Scientist: One arginine juts from a helix into a site rich in acidic residues. It belongs to our target, the molybdopterin synthase sulfur carrier subunit from Chloroflexota, or possibly one domain of it.

The target sequence is: MAIVFVPYALRKYCEDKNIVEISGKTLGELIDNLESRYPGTKAHLLEEGSIKPGVAAVVNHTTTRKGLLEKIDDDSEIHFINAVSGGSI

The starting antibody Fv is: VH: EVQLQQSGPELEKPGASVKISCMASGYTSISKTSNWVKQSNGKSLEWIGNIWLNNGGTRYNQKFKDKATLTVDKSSSTAYMQLKSLTSEDSAVYYCARYERGGGSLIGFDYWGQGTSVTVSS VL: DIVMTQSPATLSVTPGDRVSLSCRASQSLSNGVHWYQQKSHESPRLLIKYNLQTGIPSRFSGSGSGSDFTLSINSVEPEDVGVYYCQNVGELPITFGSGTKLEIK

Modelled complex:
């Protein structure tokens, strides 16, 4: 399973955890599995079936260029950050 | 058995640079994230940063971003850490460390190199 | 950065003693901490990862929640001599405590 670093704004949906382990072969599948495990998380990450404006997904230290199609490995590290301003999600 | 093999000890003058290597050997399911840790003569451990071996992507502890440079040789999966502009404060044992792959590791370092001693003469 | 405060700095015990090592984080850590043992002239060894690691003696256990965590050794053995470190889990940068030295008198 991949390691998801939970941004501060989402921790209340993730039992206040800083890190969670979520399966998925793509970023899109991973976000769907995150929502299944921790309801309410997907709405803060996606808008109209794509990553929200102002959110950046970082997969293995690289901001994703493929968006939800980005490939995820079993030891992948996933971060969601504010792409525009200093606020976290 | 998994082993992380580090390059040997370094003795350098102030202002020089040093490059430390770390390579995994043995059968293992280890992470592709190579971490680096500094231990200064019986002081607490300090995380320097990590590098994803497949793409060379790096993350640094802000304290070390102007001191350390992490690189990878993708063909051998060997991680490197370069320390530049050496001072006596850089004298330490440096470890590479990795967690178990596919795991409930939660960033726990299951595997450590033997350490590389760097001594900077005054 | 999360500051990890360990106490005591040194703990002198007799074999068979039950001991507790304290680790306090500067903020709540819902994922807990990891514990490492470092024996003289050796690399650190992951002792406890959130749950008990396979292949470590059962006399070692980790407990705690929020910002306060404890490593317990229910009957200290001479081979347990070394320094014990805690590590934050889930926050960056990764930070370690200053260590507790366990020694046998």
């Amino acid at each position: 399973m991949a390691i998801v670093f939970v941004p501060y704004a989402l921790r209340k949906y993730c039992e206040d955890k800083n890190i969670v382990e979520i399966s998925g072969k793509t970023l899109g599948e991973l976000i769907d599995n995150l929502e299944s495990r921790y309801p309410g998380t997907k709405a803060h990450l996606l808008e109209e079936g794509s990553i929200k404006p102002g959110v950046a997904a970082v997969v293995n230290h690289t901001t994703t260029r493929k968006g939800l199609l980005e490939k995820i490995d079993d030891d992948s590290e996933i971060h969601f950050i504010n792409a525009v301003s200093g606020g976290s999600i | 058995e998994v082993q992380l093999q580090q390059s040997g000890p370094e003795l350098e003058k102030p202002g020089a640079s040093v490059k430390i290597s770390c390579m995994a050997s043995g059968y293992t399911s280890i992470s592709k994230t190579s971490n680096w840790v500094k231990q200064s003569n019986g002081k607490s451990l300090e995380w320097i940063g990590n590098i994803w071996l497949n793409n060379g992507g790096t993350r640094y502890n802000q304290k070390f971003k102007d001191k350390a440079t992490l690189t990878v040789d993708k063909s051998s999966s060997t991680a490197y850490m370069q320390l530049k502009s050496l001072t006596s404060e850089d004298s330490a044992v440096y470890y590479c460390a990795r967690y178990e792959r596919g795991g409930g590791s939660l960033i726990g370092f299951d595997y450590w190199g033997q350490g590389t001693s760097v001594t900077v003469s005054s | 950065d999360i500051v990890m405060t360990q106490s005591p700095a040194t703990l002198s015990v007799t074999p068979g003693d039950r001991v507790s090592l304290s680790c306090r984080a500067s903020q709540s850590l819902s994922n807990g901490v990891h514990w490492y043992q470092q024996k003289s002239h050796e690399s650190p060894r992951l002792l406890i990862k959130y749950n008990l690691q396979t292949g470590i003696p059962s006399r070692f256990s980790g407990s705690g929640s929020g910002s306060d965590f404890t490593l317990s050794i229910n009957s200290v053995e001479p081979e347990d001599v070394g320094v014990y470190y805690c590590q934050n889990v889930g926050e960056l940068p990764i930070t370690f405590g200053s260590g507790t030295k366990l020694e046998i008198k």

How do the two meet?

Colleague: All structures here are computed, as is every verdict on whether a substitution strengthens, weakens or maintains binding; nothing is measured. HC and LC mark the antibody's heavy and light chains, each numbered sequentially, and residues without a prefix are the target's.

That arginine, R11, forms a salt bridge with LC E91. LC CDR1 lies along the loop from D16 to N18, while HC CDR3 covers the strand residues I3, F5, I19 and E21. Other HC residues reach N60, D75 and E77. Each mutant is compared with the current lead, initially this design.

Scientist: What does LC N31R do in CDR1?

Colleague: Predicted binding is sharply reduced. LC N31 rests against K17 and I19 and hydrogen-bonds to the backbone of N18 and I19. With arginine, the model finds no reliable placement for the antibody. A short amide suits close backbone contact, whereas arginine probably overshoots and brings positive charge near K17 and R11.

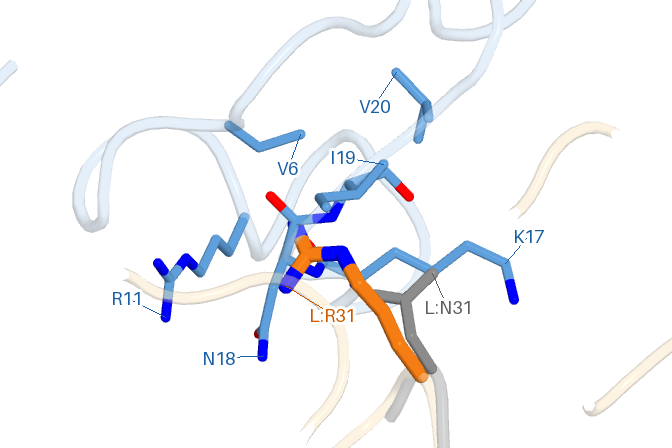
LC N31R is overlaid on the earlier pose near K17, N18 and I19, with the old side chain gray, the new one orange and target residues blue. In every panel, a dashed line is a polar contact in that particular model; a bond that most other predictions lack is treated as absent in the text.

Scientist: And HC G102R, in CDR3?

Colleague: It is expected to hurt. The glycine makes no consistent contact with the target, yet replacing it leaves the docking uncertain. Lost contacts don't explain this; perhaps the loop needs glycine's flexibility or small size.

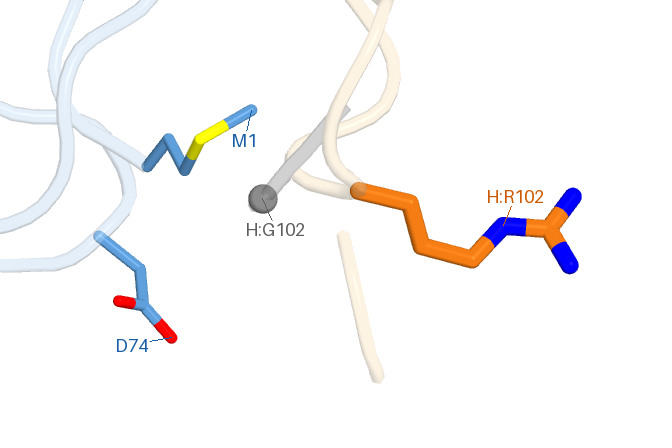
HC G102R is overlaid on the earlier pose near M1 and D74.

Scientist: How does HC W52T fare in CDR2?

Colleague: It is far less likely to bind, by the model. The tryptophan lies against N60, and the threonine mutant has no dependable binding mode. A small, branched side chain presumably cannot replace that broad aromatic surface.

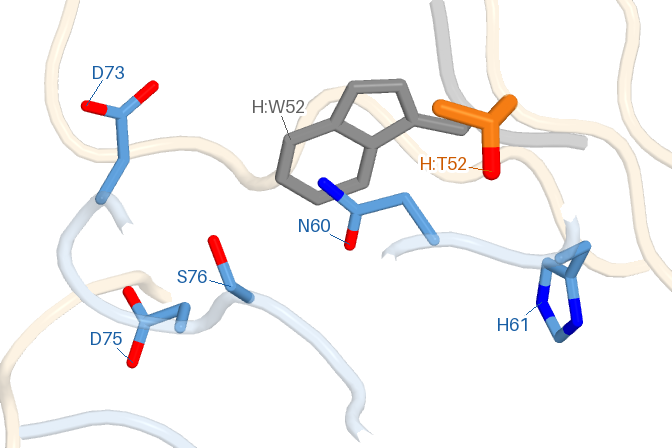
HC W52T is shown with N60, H61, D73, D75 and S76.

Scientist: What about LC G90A, in CDR3?

Colleague: That is predicted to impair binding severely. The glycine only grazes F5, N18 and I19, but with alanine the complex can't be placed with confidence. Even a methyl group may crowd this spot or distort the loop carrying LC E91.

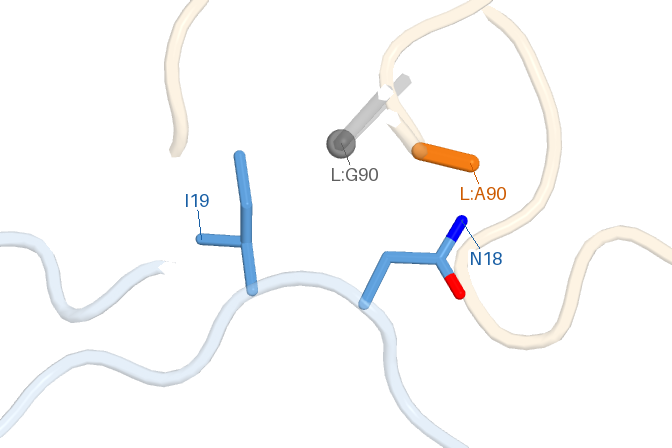
LC G90A is overlaid on the earlier pose beside N18 and I19.

Scientist: Back in HC CDR3, what happens with HC G102M?

Colleague: It is inferior by the score. Again, a glycine with no regular partner gives way to a long side chain, and no clear pose emerges. Since neutral methionine and charged arginine both do worse, I suspect bulk or backbone shape rather than charge.

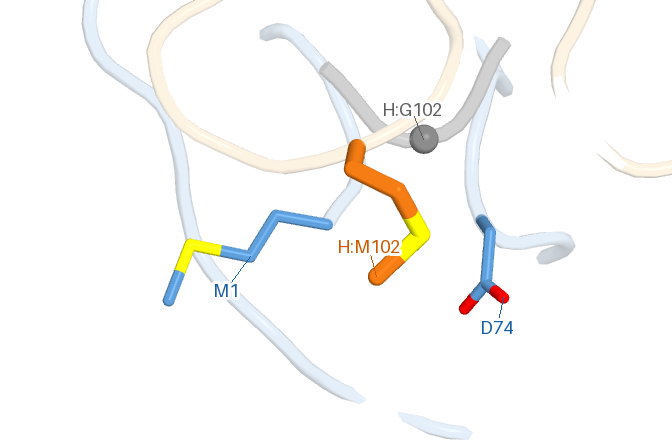
HC G102M is shown near M1 and D74.

Scientist: And its neighbor, with HC R101S?

Colleague: Predicted binding is essentially unchanged. The arginine forms a salt bridge with D75, while serine merely brushes D74 and D75. The HC R59 bridge to E77 and the HC I107 contact with F5 also go, but HC S31 settles against D75 and HC W52 against S76. Those gains may offset the losses. The current lead keeps its arginine.

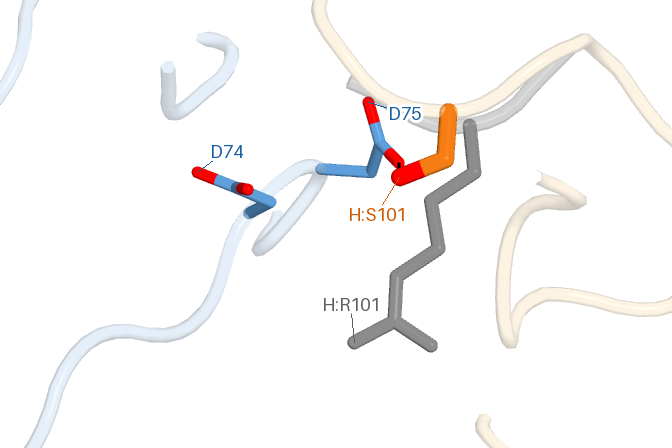
HC R101S is shown beside D74 and D75.

Scientist: What comes of HC T33Y, in CDR1?

Colleague: Predicted binding is greatly improved, and this mutant becomes the current lead. Threonine hardly reaches E77. Tyrosine hydrogen-bonds to N60 and packs against N60, H61, S76 and E77, and HC W52 gains contact with D73. A ring tipped with a hydroxyl seems well suited to filling space between these polar residues. The gain comes despite losing the HC R59 bridge to E77 and the packing of LC N31 on I19.

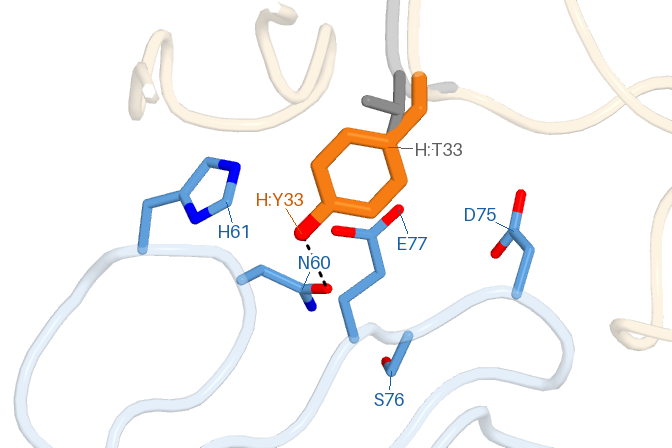
HC T33Y is shown among N60, H61, D75, S76 and E77.

Scientist: How does HC Y33L compare?

Colleague: It is markedly inferior by the score. Leucine still touches E77 but gives up the hydrogen bond to N60 and the packing on N60, H61 and S76. HC W52 also loses D73, and HC Y99 loses its hydrogen bond to E77. Hydrophobic bulk apparently can't substitute for tyrosine's reach and polar tip.

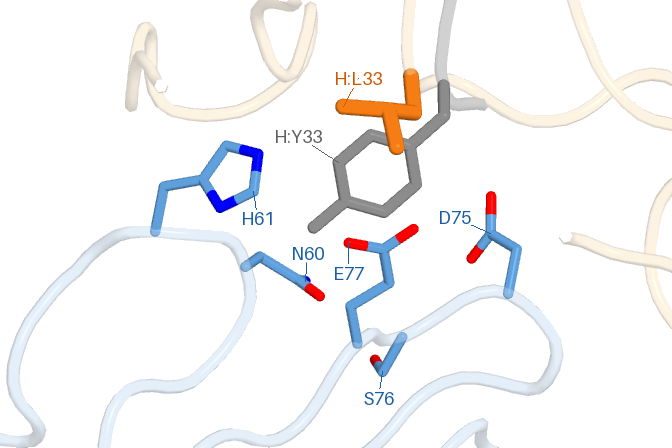
HC Y33L is shown among N60, H61, D75, S76 and E77.

Scientist: And HC N50L, in CDR2?

Colleague: It is expected to hurt badly. In the current lead, this asparagine hydrogen-bonds to H61; with leucine, no trustworthy pose is found. Leucine is similar in size but cannot make that bond, so polarity probably matters here.

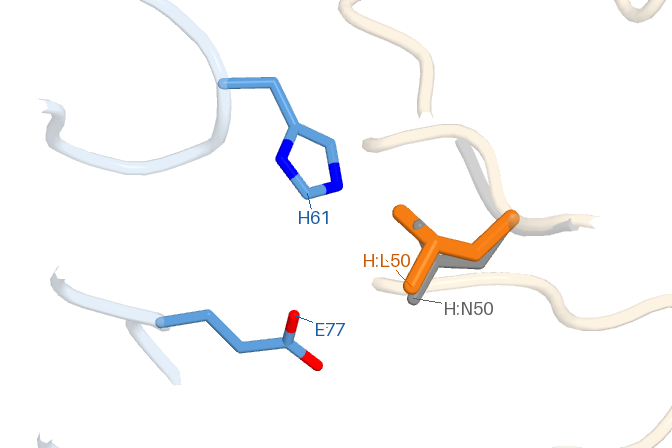
HC N50L is overlaid on the earlier pose near H61 and E77.

Scientist: What does HC L106F do in CDR3?

Colleague: The mutant is less likely to bind, by the model. Leucine sits against I19 and E21, whereas phenylalanine keeps E21 but trades I19 for I3. Both are hydrophobic, so the difference is probably shape, with the branched side chain fitting these strands better than a flat ring.

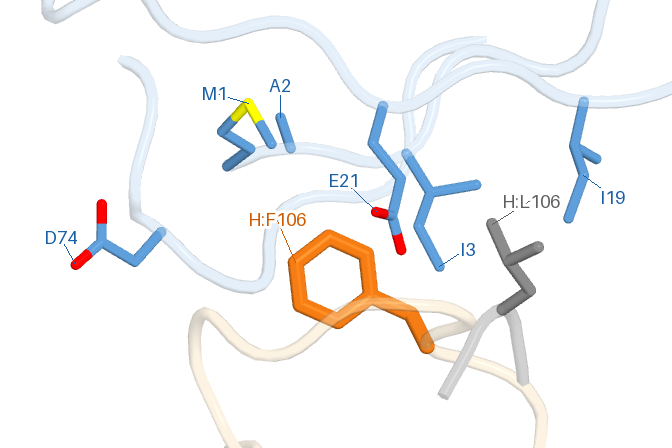
HC L106F is shown with nearby residues including I3, I19 and E21.

Scientist: What about LC V89T, in CDR3?

Colleague: Predicted binding is reduced by a wide margin. Valine lightly touches N18 and I19, and threonine only I19. The larger changes are nearby: LC N31 loses its bond to the N18 backbone, and LC E91 loses both its R11 salt bridge and its hydrogen bond to N18. A new bond from HC S31 to D75 doesn't compensate. Valine may support these loops in a way its polar look-alike cannot.

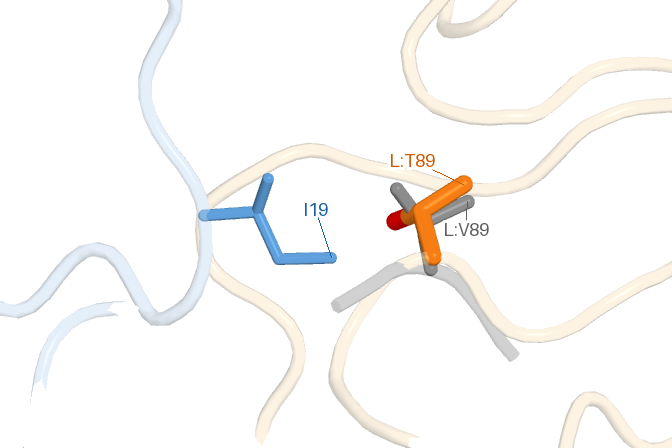
LC V89T is shown next to I19.

Scientist: And HC W52Y?

Colleague: It is predicted to improve binding, and joins HC T33Y in the current lead. Tryptophan packs against N60, D73 and D75. Tyrosine keeps the packing on N60 and D75 and adds hydrogen bonds to D73 and D75. It likely benefits from retaining an aromatic face while offering a hydroxyl to the acidic loop.

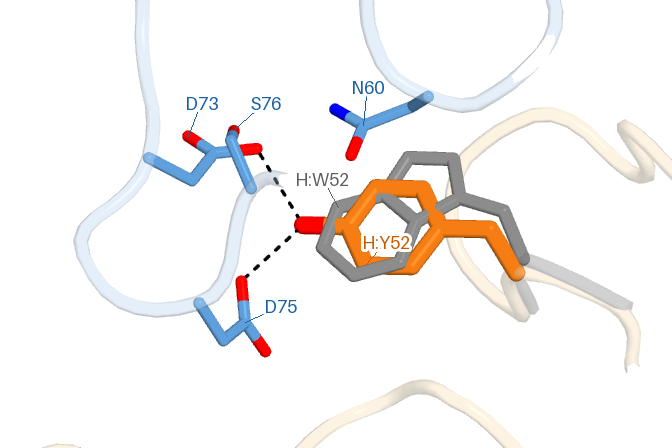
HC W52Y is shown with N60, D73, D75 and S76.

Scientist: What follows from HC Y52T?

Colleague: This mutant is much less likely to bind, by the model. Threonine only skims N60, and the ring's packing and the bonds to D73 and D75 vanish. Threonine has a hydroxyl too, but seemingly too close to the backbone to reach them. It now trails both aromatic residues at this position.

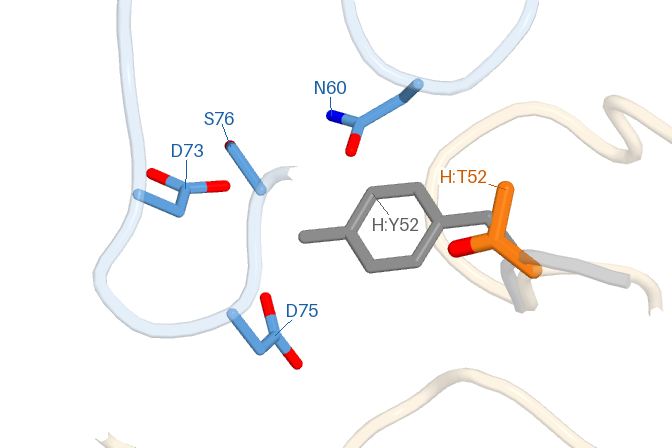
HC Y52T is shown with N60, D73, D75 and S76.

Scientist: How about HC K32L, in CDR1?

Colleague: It is predicted to impair binding substantially. Both residues hydrogen-bond to D75 through their own backbone. HC Y99 gains a bond to the D75 backbone, while LC S30 stops packing on D16. These shifts don't readily explain so large a drop. Lysine's charge may be useful near the aspartates, though no salt bridge appears.

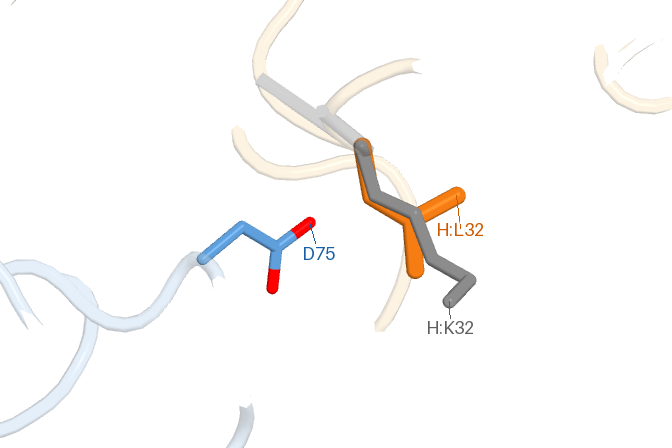
HC K32L is shown beside D75.

Scientist: And HC Y33S?

Colleague: It is expected to hurt a great deal. Serine hydrogen-bonds to E77, but tyrosine's bond to N60 and its packing on N60, H61 and E77 disappear, as does the HC Y52 bond to D73. New contacts form, from HC N50 to E77 and from HC K32 and HC Y99 to D75, yet they apparently can't replace the ring. Threonine, leucine and serine all fall well short of tyrosine here.

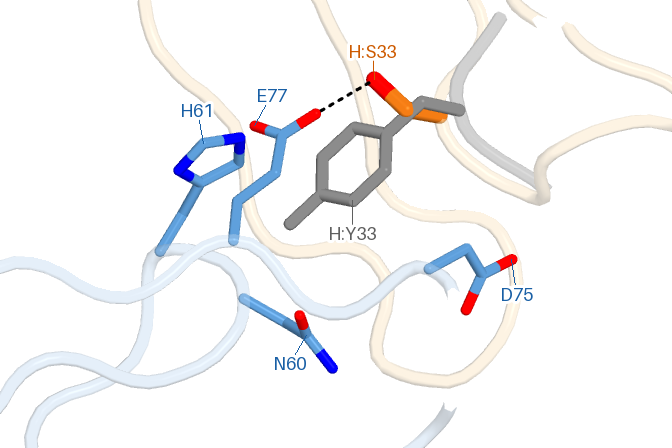
HC Y33S is shown among N60, H61, D75 and E77.

Scientist: What does HC R59L do in CDR2?

Colleague: It is superior by the score and becomes the current lead. Arginine and leucine both pack on H61, so the contacts alone don't explain the gain. The arginine's bridge to E77 disappeared with HC T33Y, and leucine may cover the histidine without leaving an unpaired charge at the interface.

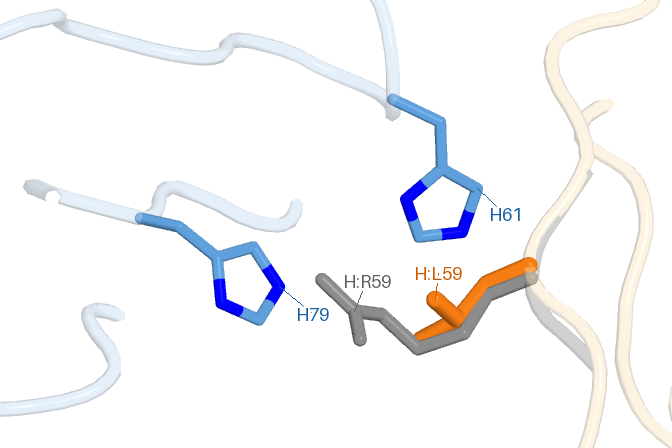
HC R59L is shown with H61 and H79.

Scientist: Which design comes out best overall?

Colleague: The one carrying HC T33Y, HC W52Y and HC R59L. It is far more likely to bind than the starting design, by the model, and its interface is predicted with confidence.

Its sequence is: VH: EVQLQQSGPELEKPGASVKISCMASGYTSISKYSNWVKQSNGKSLEWIGNIYLNNGGTLYNQKFKDKATLTVDKSSSTAYMQLKSLTSEDSAVYYCARYERGGGSLIGFDYWGQGTSVTVSS VL: DIVMTQSPATLSVTPGDRVSLSCRASQSLSNGVHWYQQKSHESPRLLIKYNLQTGIPSRFSGSGSGSDFTLSINSVEPEDVGVYYCQNVGELPITFGSGTKLEIK

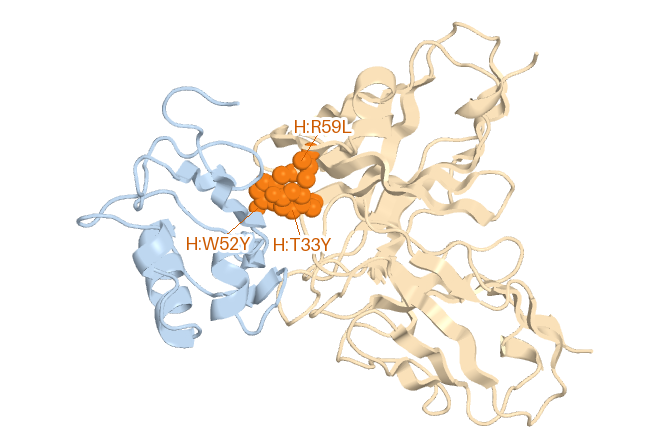
The final complex is shown with the target pale blue, the binder pale orange and the side chains that differ from the start as orange spheres.

Scientist: So what does this target want from a binder?

Colleague: The predictions favor aromatic rings with polar tips around N60 and the acidic loop: tyrosine at HC 33 for N60, H61 and E77, and at HC 52 for N60, D73 and D75. Beside H61, they favor a hydrogen-bonding asparagine at HC 50 and leucine at HC 59. Lysine is preferred to leucine at HC 32, while the charge at HC 101 looks dispensable, at least in the starting design.

On the strands, HC Y99, HC L106, HC I107 and LC L92 together cover I3, F5 and I19, with leucine favored over phenylalanine at HC 106. LC N31 holds the backbone of N18 and I19, and LC E91 pairs with R11.

The predictions argue against small side chains at HC 33 or HC 52, leucine at HC 33 or HC 50, arginine at LC 31 and threonine at LC 89. They also favor keeping the glycines at HC 102 and LC 90, however little those touch the target.